A helical minibinder against the transcription elongation factor GreA

The surface that the binder covered on GreA, here from an unclassified Chloroflexota bacterium, was made of loops and short helical turns beside a group of strands. It mixed prolines, alanines and leucines with serines, charged side chains and exposed backbone. The binder was an 82-residue miniprotein that laid two helices across it.

Target sequence: MPEEVSLTRQRYEELTADLQNLKERSRELVAEMQRAAADKDFRENAPLQAAREERGHVEGRIKELEEALKVATIIEEKKKPAHKSVVGDCIVLHDLASGEELRYKIVDPREVDPARGKISIASPLGKALLGRIGGDLVEIKAPAGKLSYRIIMIER

Starting binder sequence: MSERERKRAYYRRQKNYYYGRFAEEKGELRELLAREEEMLRSGRASRAELRRVRRQIRRVKKRMYYYEGKFIIYLMYYRALQ

Co-folded model of the target and the binder:
Amino acid sequence: MPEEVSLTRQRYEELTADLQNLKERSRELVAEMQRAAADKDFRENAPLQAAREERGHVEGRIKELEEALKVATIIEEKKKPAHKSVVGDCIVLHDLASGEELRYKIVDPREVDPARGKISIASPLGKALLGRIGGDLVEIKAPAGKLSYRIIMIER
Amino acid sequence: MSERERKRAYYRRQKNYYYGRFAEEKGELRELLAREEEMLRSGRASRAELRRVRRQIRRVKKRMYYYEGKFIIYLMYYRALQ
Repeated sequence: MPEEVSLTRQRYEELTADLQNLKERSRELVAEMQRAAADKDFRENAPLQAAREERGHVEGRIKELEEALKVATIIEEKKKPAHKSVVGDCIVLHDLASGEELRYKIVDPREVDPARGKISIASPLGKALLGRIGGDLVEIKAPAGKLSYRIIMIER
Repeated sequence: MSERERKRAYYRRQKNYYYGRFAEEKGELRELLAREEEMLRSGRASRAELRRVRRQIRRVKKRMYYYEGKFIIYLMYYRALQ
């Protein structure tokens, strides 16, 4: 069964516009290919080959967008698309048990200092936070019980 | 002493212990990384010597991450019982 795709109205309109731009680009490439093919003085037709390669990419992308839009379900999303956390981000958490606000930064191994809130992606907290967005609920299973946090925001 | 106070004291001891172990491994990692850099800069180390240092780096990183994780967990438990 095809996988359902959920989109906001704004996102749906953006992808529709992108699809139209790609279709226009494809038509431009056909014209370029026709002009390049008419040049009989070329033994190696690099312009034609380049246009063919780009059109292949464009047509592939067109197919992907058409499939996604065909199965799309439009949802109401009041939040902006959230920035996903990556290495270097500062992540602000709300500890649901204590009510405290905590700040952590995901850093490379040389900079790790967990007492200063600099953690690795290999740590339990780093793994739980990577790729998350603001508002996410994060739970960490540990021997003495679960620890629950909410991501308040992600700062670069 | 209440159960809450006993647990909090235990978590404090555990987080302090694991931070100490983390700091030891971080120091060793720093030394190994400096050694690897010198071997690469000089160009005089054999491939076998470089492989051995890189293996040690991987082992130290693994221990360092384990202690980091333990420290973080016990710190969070400690804070939850303030």

The structures and the changes in binding described here all came from computation, and none was measured. Each variant was built on the running best, initially the starting design, and compared with it. Replacements always refer to the binder.

1. E68Q was predicted to weaken binding greatly. From the binder's second helix, E68 had rested against target V112, P114, S120 and S123 and hydrogen bonded to both the side chain and the backbone of S120. Glutamine has nearly the same shape but trades the charged carboxylate for a neutral amide, which may have served those bonds poorly. The variant could not be placed reliably on the target.

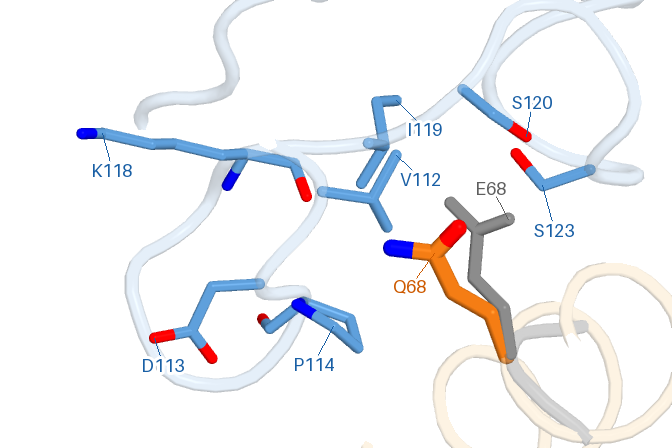
E68Q laid onto the earlier pose near target V112, P114, S120 and S123, with the old side chain gray, the new one orange and target residues blue. Dashes in these pictures mark polar contacts in a single prediction; some don't hold up in repeat predictions, and the text doesn't count them.

2. E68P scored far below the running best, again without a dependable pose. Proline offers no side-chain partner for target S120, and its ring tends to disrupt a helix, so both contact and shape may have suffered.

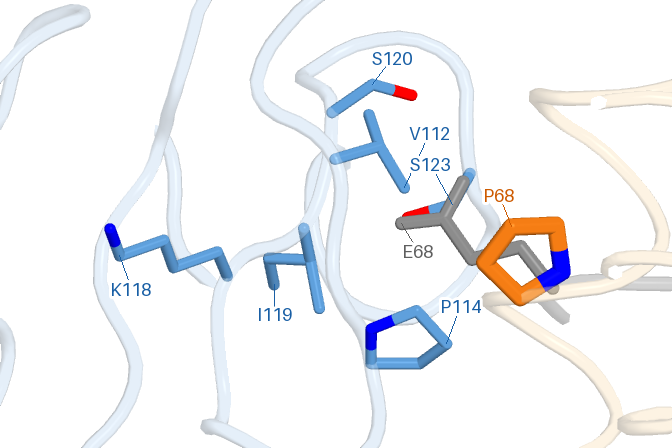
E68P beside target V112, P114, S120 and S123.

3. With K26E, predicted binding was sharply reduced. K26, on the first helix, had hydrogen bonded to the backbone of target V112. Glutamate cannot donate a bond to a backbone carbonyl, and it would bring negative charge near target E111 and D113. These were plausible causes, though the new pose was too uncertain to check them.

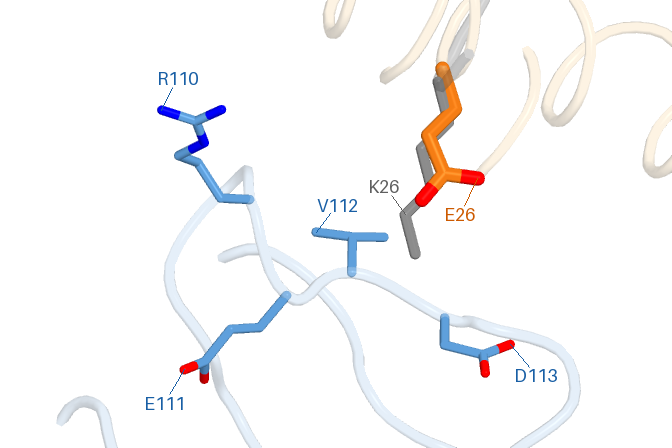
K26E with target R110, E111, V112 and D113.

4. M64H was computed to be highly unfavorable. M64, on the second helix, had only grazed target P109, whereas histidine leaned on V112. Meanwhile binder Y19 lost its hydrogen bond to target D113, F22 lost contact with that same residue, and K61 left P109. The rigid, polar ring seemed to gain its contact by unsettling its neighbors.

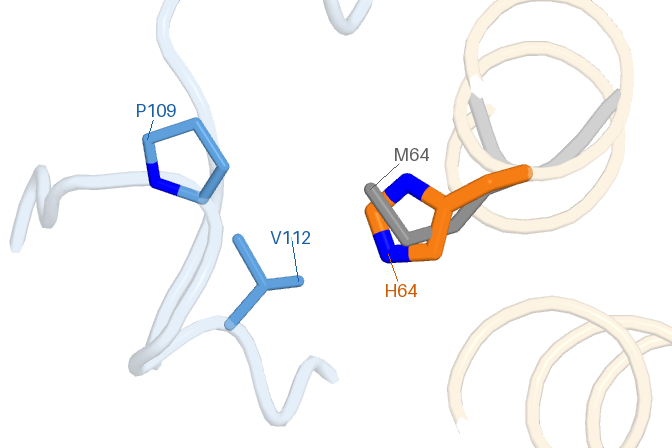
M64H near target P109 and V112, with the old binder laid onto the new pose.

5. Y65F/E68F was far inferior by the score and yielded no trustworthy pose. Y65, on the second helix, had lain against target S120 and A122, and phenylalanine kept its ring while dropping the hydroxyl. At position 68, a bulky nonpolar ring replaced the partner of S120. The earlier results made that change the likelier cause, but Y65F was not tested alone.

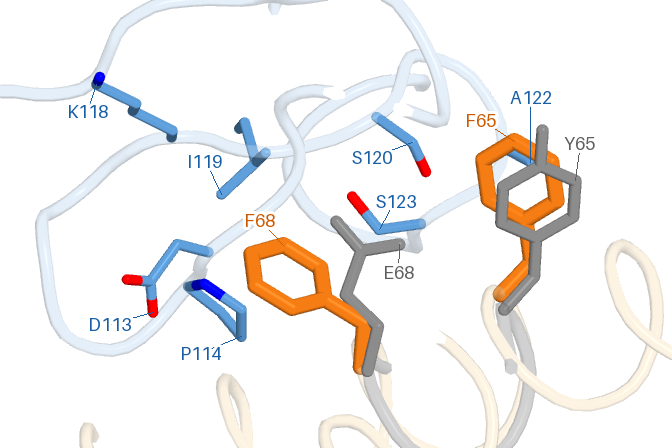
Y65F/E68F laid onto the earlier pose near target P114, S120, A122 and S123.

6. E68L was predicted to weaken binding severely, and its placement was uncertain. Leucine might seem a natural neighbor for target V112 and P114, but it cannot hydrogen bond to S120. Nonpolar bulk was apparently no substitute for the carboxylate.

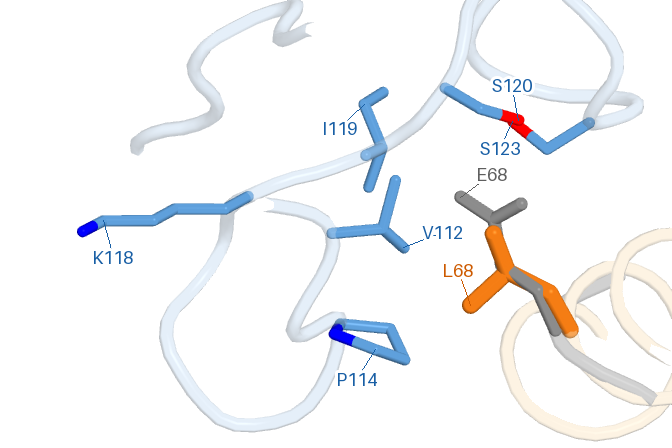
E68L laid onto the earlier pose beside target V112, P114, S120 and S123.

7. F22L/K61M scored far below the running best. The F22 ring on the first helix had spanned target V112, D113 and P114, while leucine reached only P114. On the second helix, methionine touched target P109 as K61 had. Binder Y65 gained contact with P109, but E68 slipped off P114. Poorer coverage of this loop was a reasonable explanation, although the loss of the lysine's charge could also have mattered.

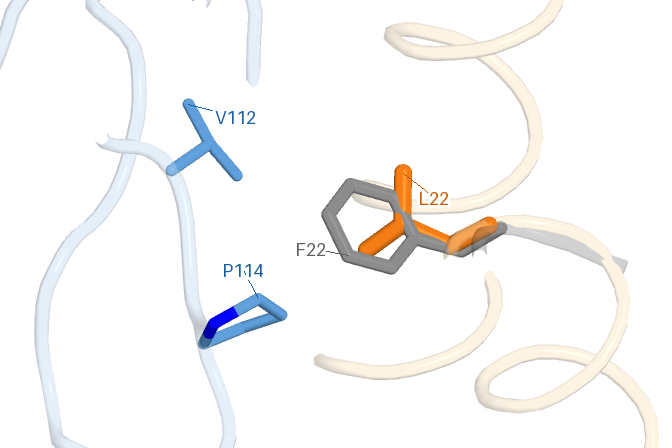
F22L beside target V112 and P114, with the old binder laid onto the new pose.

8. For G69L, predicted binding was greatly reduced, and no reliable pose emerged. G69, on the second helix, had just brushed target P124. A glycine that grazes the target may leave little room for a side chain, so leucine probably crowded the surface.

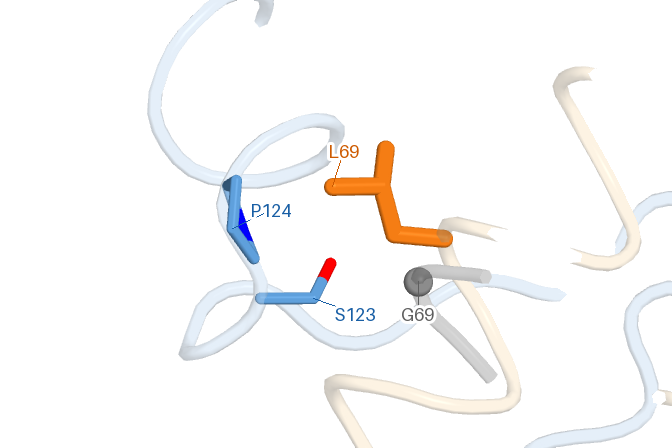
G69L facing target S123 and P124.

9. M64Q was computed to be strongly unfavorable. Glutamine turned methionine's faint contact with target P109 into a hydrogen bond to its backbone, while binder Y65 reached P109 and E68 reached target I119. As with histidine, however, binder F22 lost target D113 and K61 lost P109. Both polar replacements thus appeared to disturb the surrounding fit, at a cost that a new hydrogen bond did not repay.

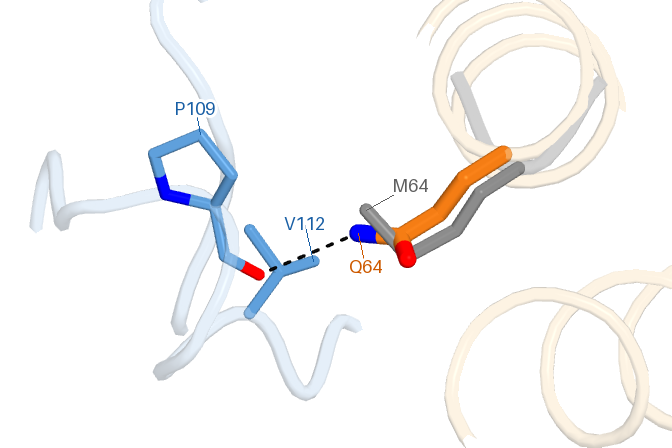
M64Q next to target P109 and V112.

10. Y11E was inferior by the score. Y11, early in the binder, had only skimmed target A144, and glutamate made no lasting contact. So small a change in contacts did not readily explain the decline.

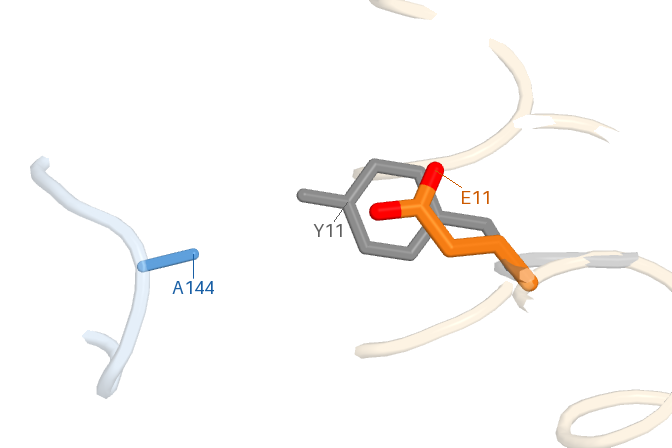
Y11E near target A144.

11. L29F was predicted to strengthen binding and became the running best. L29, on the first helix, had hardly reached target P109, whereas phenylalanine settled against both P109 and R110. Aromatic rings pair well with proline rings and arginine side chains, so the gain probably came from covering a surface that leucine had left open.

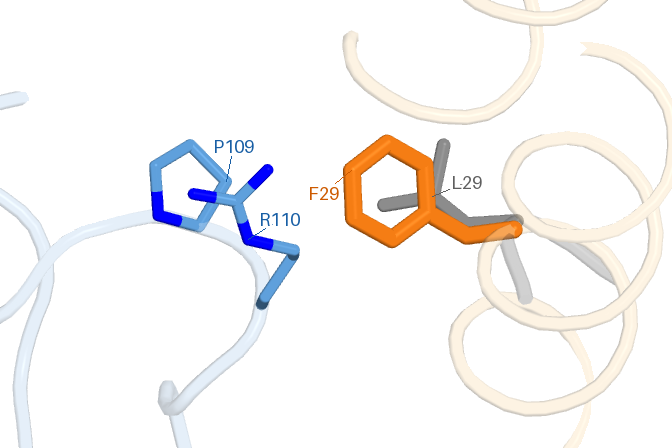
L29F against target P109 and R110.

12. Y77L/R79V scored below the running best, which now carried F29. Near the end of the second helix, Y77 had hydrogen bonded to the backbone of target A142, A144 and G145 while lying against that turn and L147. Leucine kept only nonpolar contact with A142 and L147. Valine at 79 touched target E100 but gave up arginine's hydrogen bond to Y104. Both replacements removed polar links, and their costs could not be separated.

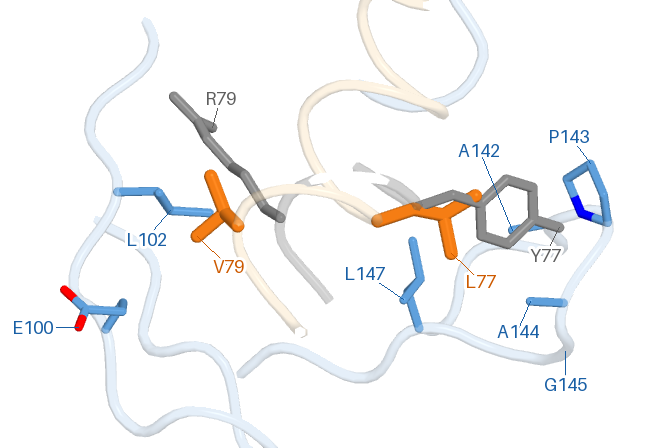
Y77L/R79V with target E100, L102, A142, A144, G145 and L147.

13. With E68D, predicted binding was heavily reduced and the pose became doubtful. Aspartate keeps the charge but is one carbon shorter. Taken with the glutamine result, this suggested that bonding to target S120 needed both the carboxylate and the reach of glutamate.

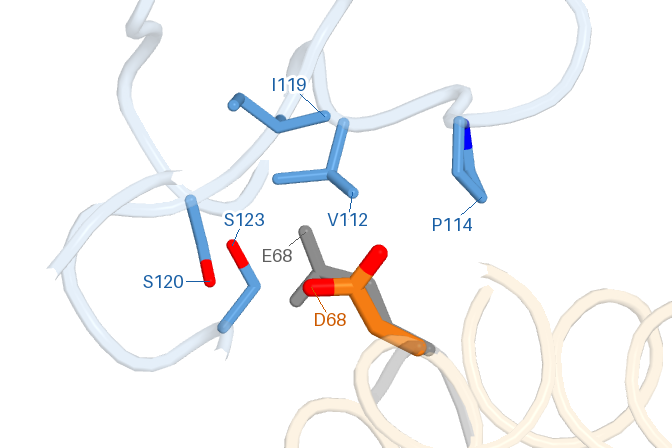
E68D laid onto the earlier pose near target V112, P114, S120 and S123.

14. R30L/L75A was computed to be favorable, and both replacements were carried forward. R30, on the first helix, had hydrogen bonded to the backbone of target R110, and leucine nestled against that residue instead. This removed a positive charge beside another, which may have helped. Position 75 on the second helix had no persistent target contact before or after, and binder I73 lost contact with target P124. Neither replacement was tried alone, so the credit belonged to the pair.

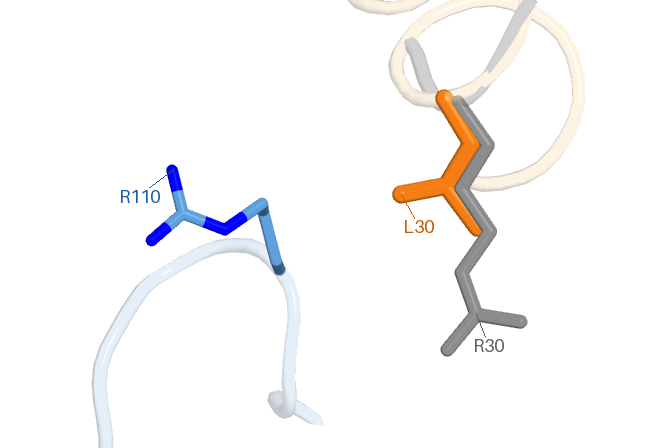
R30L beside target R110.

15. F29Y left predicted binding essentially unchanged, and F29 was kept. Tyrosine covered target P109 and R110 just as phenylalanine had. The shared ring seemed to be what counted, with the hydroxyl adding no evident benefit.

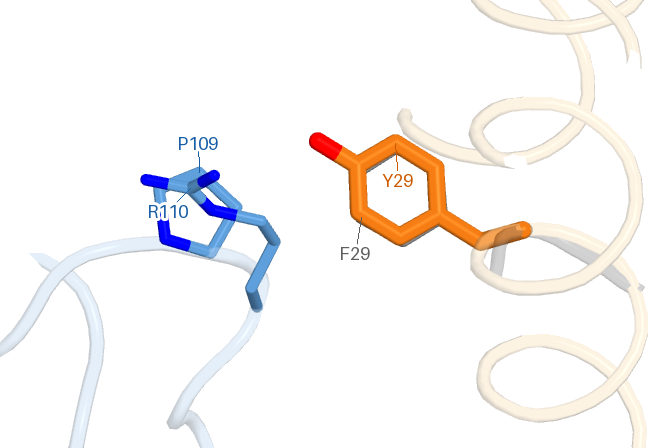
F29Y against target P109 and R110, with the old binder laid onto the new pose.

16. M76A was superior by the score and became the running best. M76, on the second helix, had reached target L125, I140, L147 and Y149, of which alanine touched only L147. Nearby, however, binder R79 gained a salt bridge with target D95 and a hydrogen bond to Y149. Removing methionine may have let the arginine settle into a better position, outweighing the lost nonpolar contact.

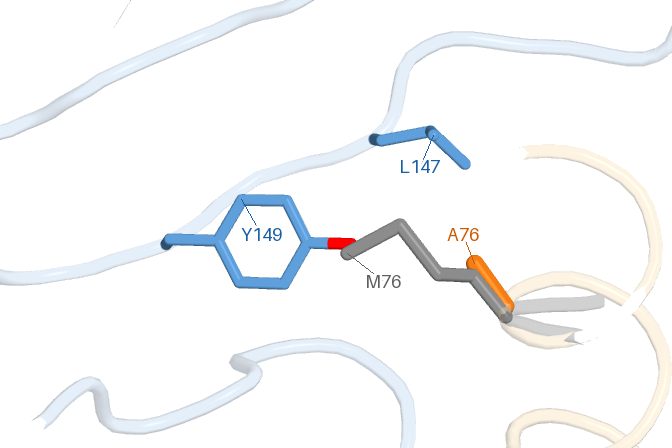
M76A near target L147 and Y149, with the old binder laid onto the new pose.

17. E68T scored far below the running best. The short threonine touched only target P114, without glutamate's bonds to S120, and the binder shifted. Binder Y65 now hydrogen bonded to S120, Y17 met target A50, and R59 formed a salt bridge with target E24. Binder I72 lost target I119, and R79 lost its bond to Y149. The shift suggested that E68 had been holding the binder in register.

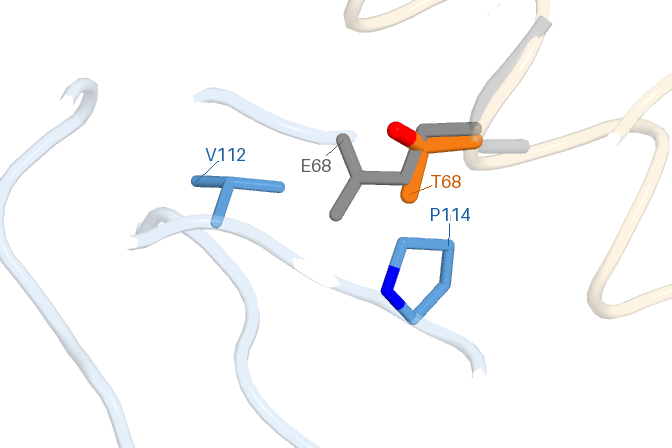
E68T near target V112 and P114, with the old binder laid onto the new pose.

18. With R63K/A76Y, predicted binding was about the same, and neither replacement was kept. Position 63 on the second helix stayed clear of the target. Tyrosine at 76 extended beyond target L147 to D95, A97 and Y149 and hydrogen bonded to the backbone of S148, while binder I73 gained L147. In exchange, binder I72 lost target I119, Y77 lost its packing on A142, and R79 lost its bond to Y149. Gains and losses seemed to cancel, so size alone could not explain why alanine had done better than methionine.

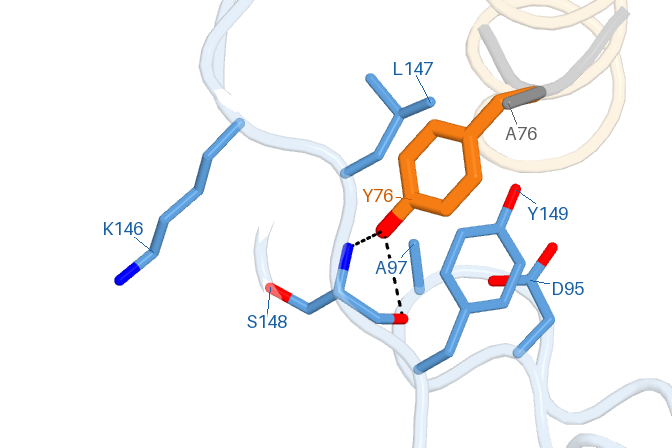
A76Y among target D95, A97, L147, S148 and Y149.

19. F71L was predicted to weaken binding. F71, on the second helix, had covered target P114 and A115, but leucine reached only P114. Binder Y19 also lost its hydrogen bond to target D113 and its contacts with D113 and P114. The phenylalanine ring may therefore have both covered the loop and propped up the tyrosine on the other helix.

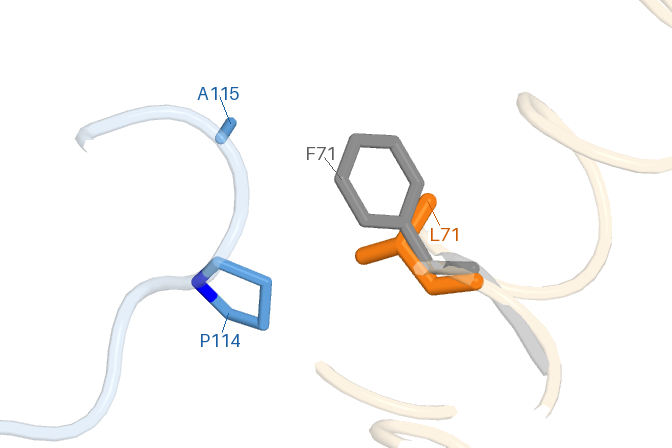
F71L beside target P114 and A115.

The best design overall was variant 16, which carried L29F/R30L/L75A/M76A and scored far above the starting design, with a confidently predicted interface.

Final binder sequence: MSERERKRAYYRRQKNYYYGRFAEEKGEFLELLAREEEMLRSGRASRAELRRVRRQIRRVKKRMYYYEGKFIIYAAYYRALQ

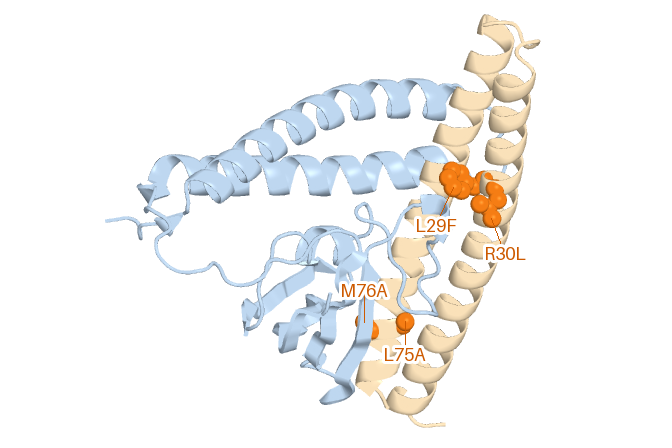
The final complex, with the target pale blue, the binder pale orange and the side chains that differ from the start shown as orange spheres.

The predictions favored, above all, glutamate at binder position 68, hydrogen bonded to target S120. Neutral, shorter, nonpolar and helix-breaking substitutes all fared far worse. Around it, the target loop from V112 to A115 was best served by a hydrogen-bond donor such as K26 and by the rings of Y19, F22 and F71. The evidence was direct for K26 and F71, came from a paired change for F22, and rested on contacts alone for Y19. Target P109 and R110 favored an aromatic ring at binder 29, with leucine at 30 supported together with alanine at 75.

At the other end of the site, the models favored keeping the binder's Y77 and R79 together, the tyrosine bonding to the backbone of target A144 and G145 and the arginine paired with target D95. Alanine beat methionine at binder 76, where tyrosine also appeared tolerable. The changes to avoid were bulk at G69, polar replacements for M64, acids at 11 or 26, and leucine in place of the interface rings. Throughout, the predictions favored new contacts only when the surrounding fit survived them.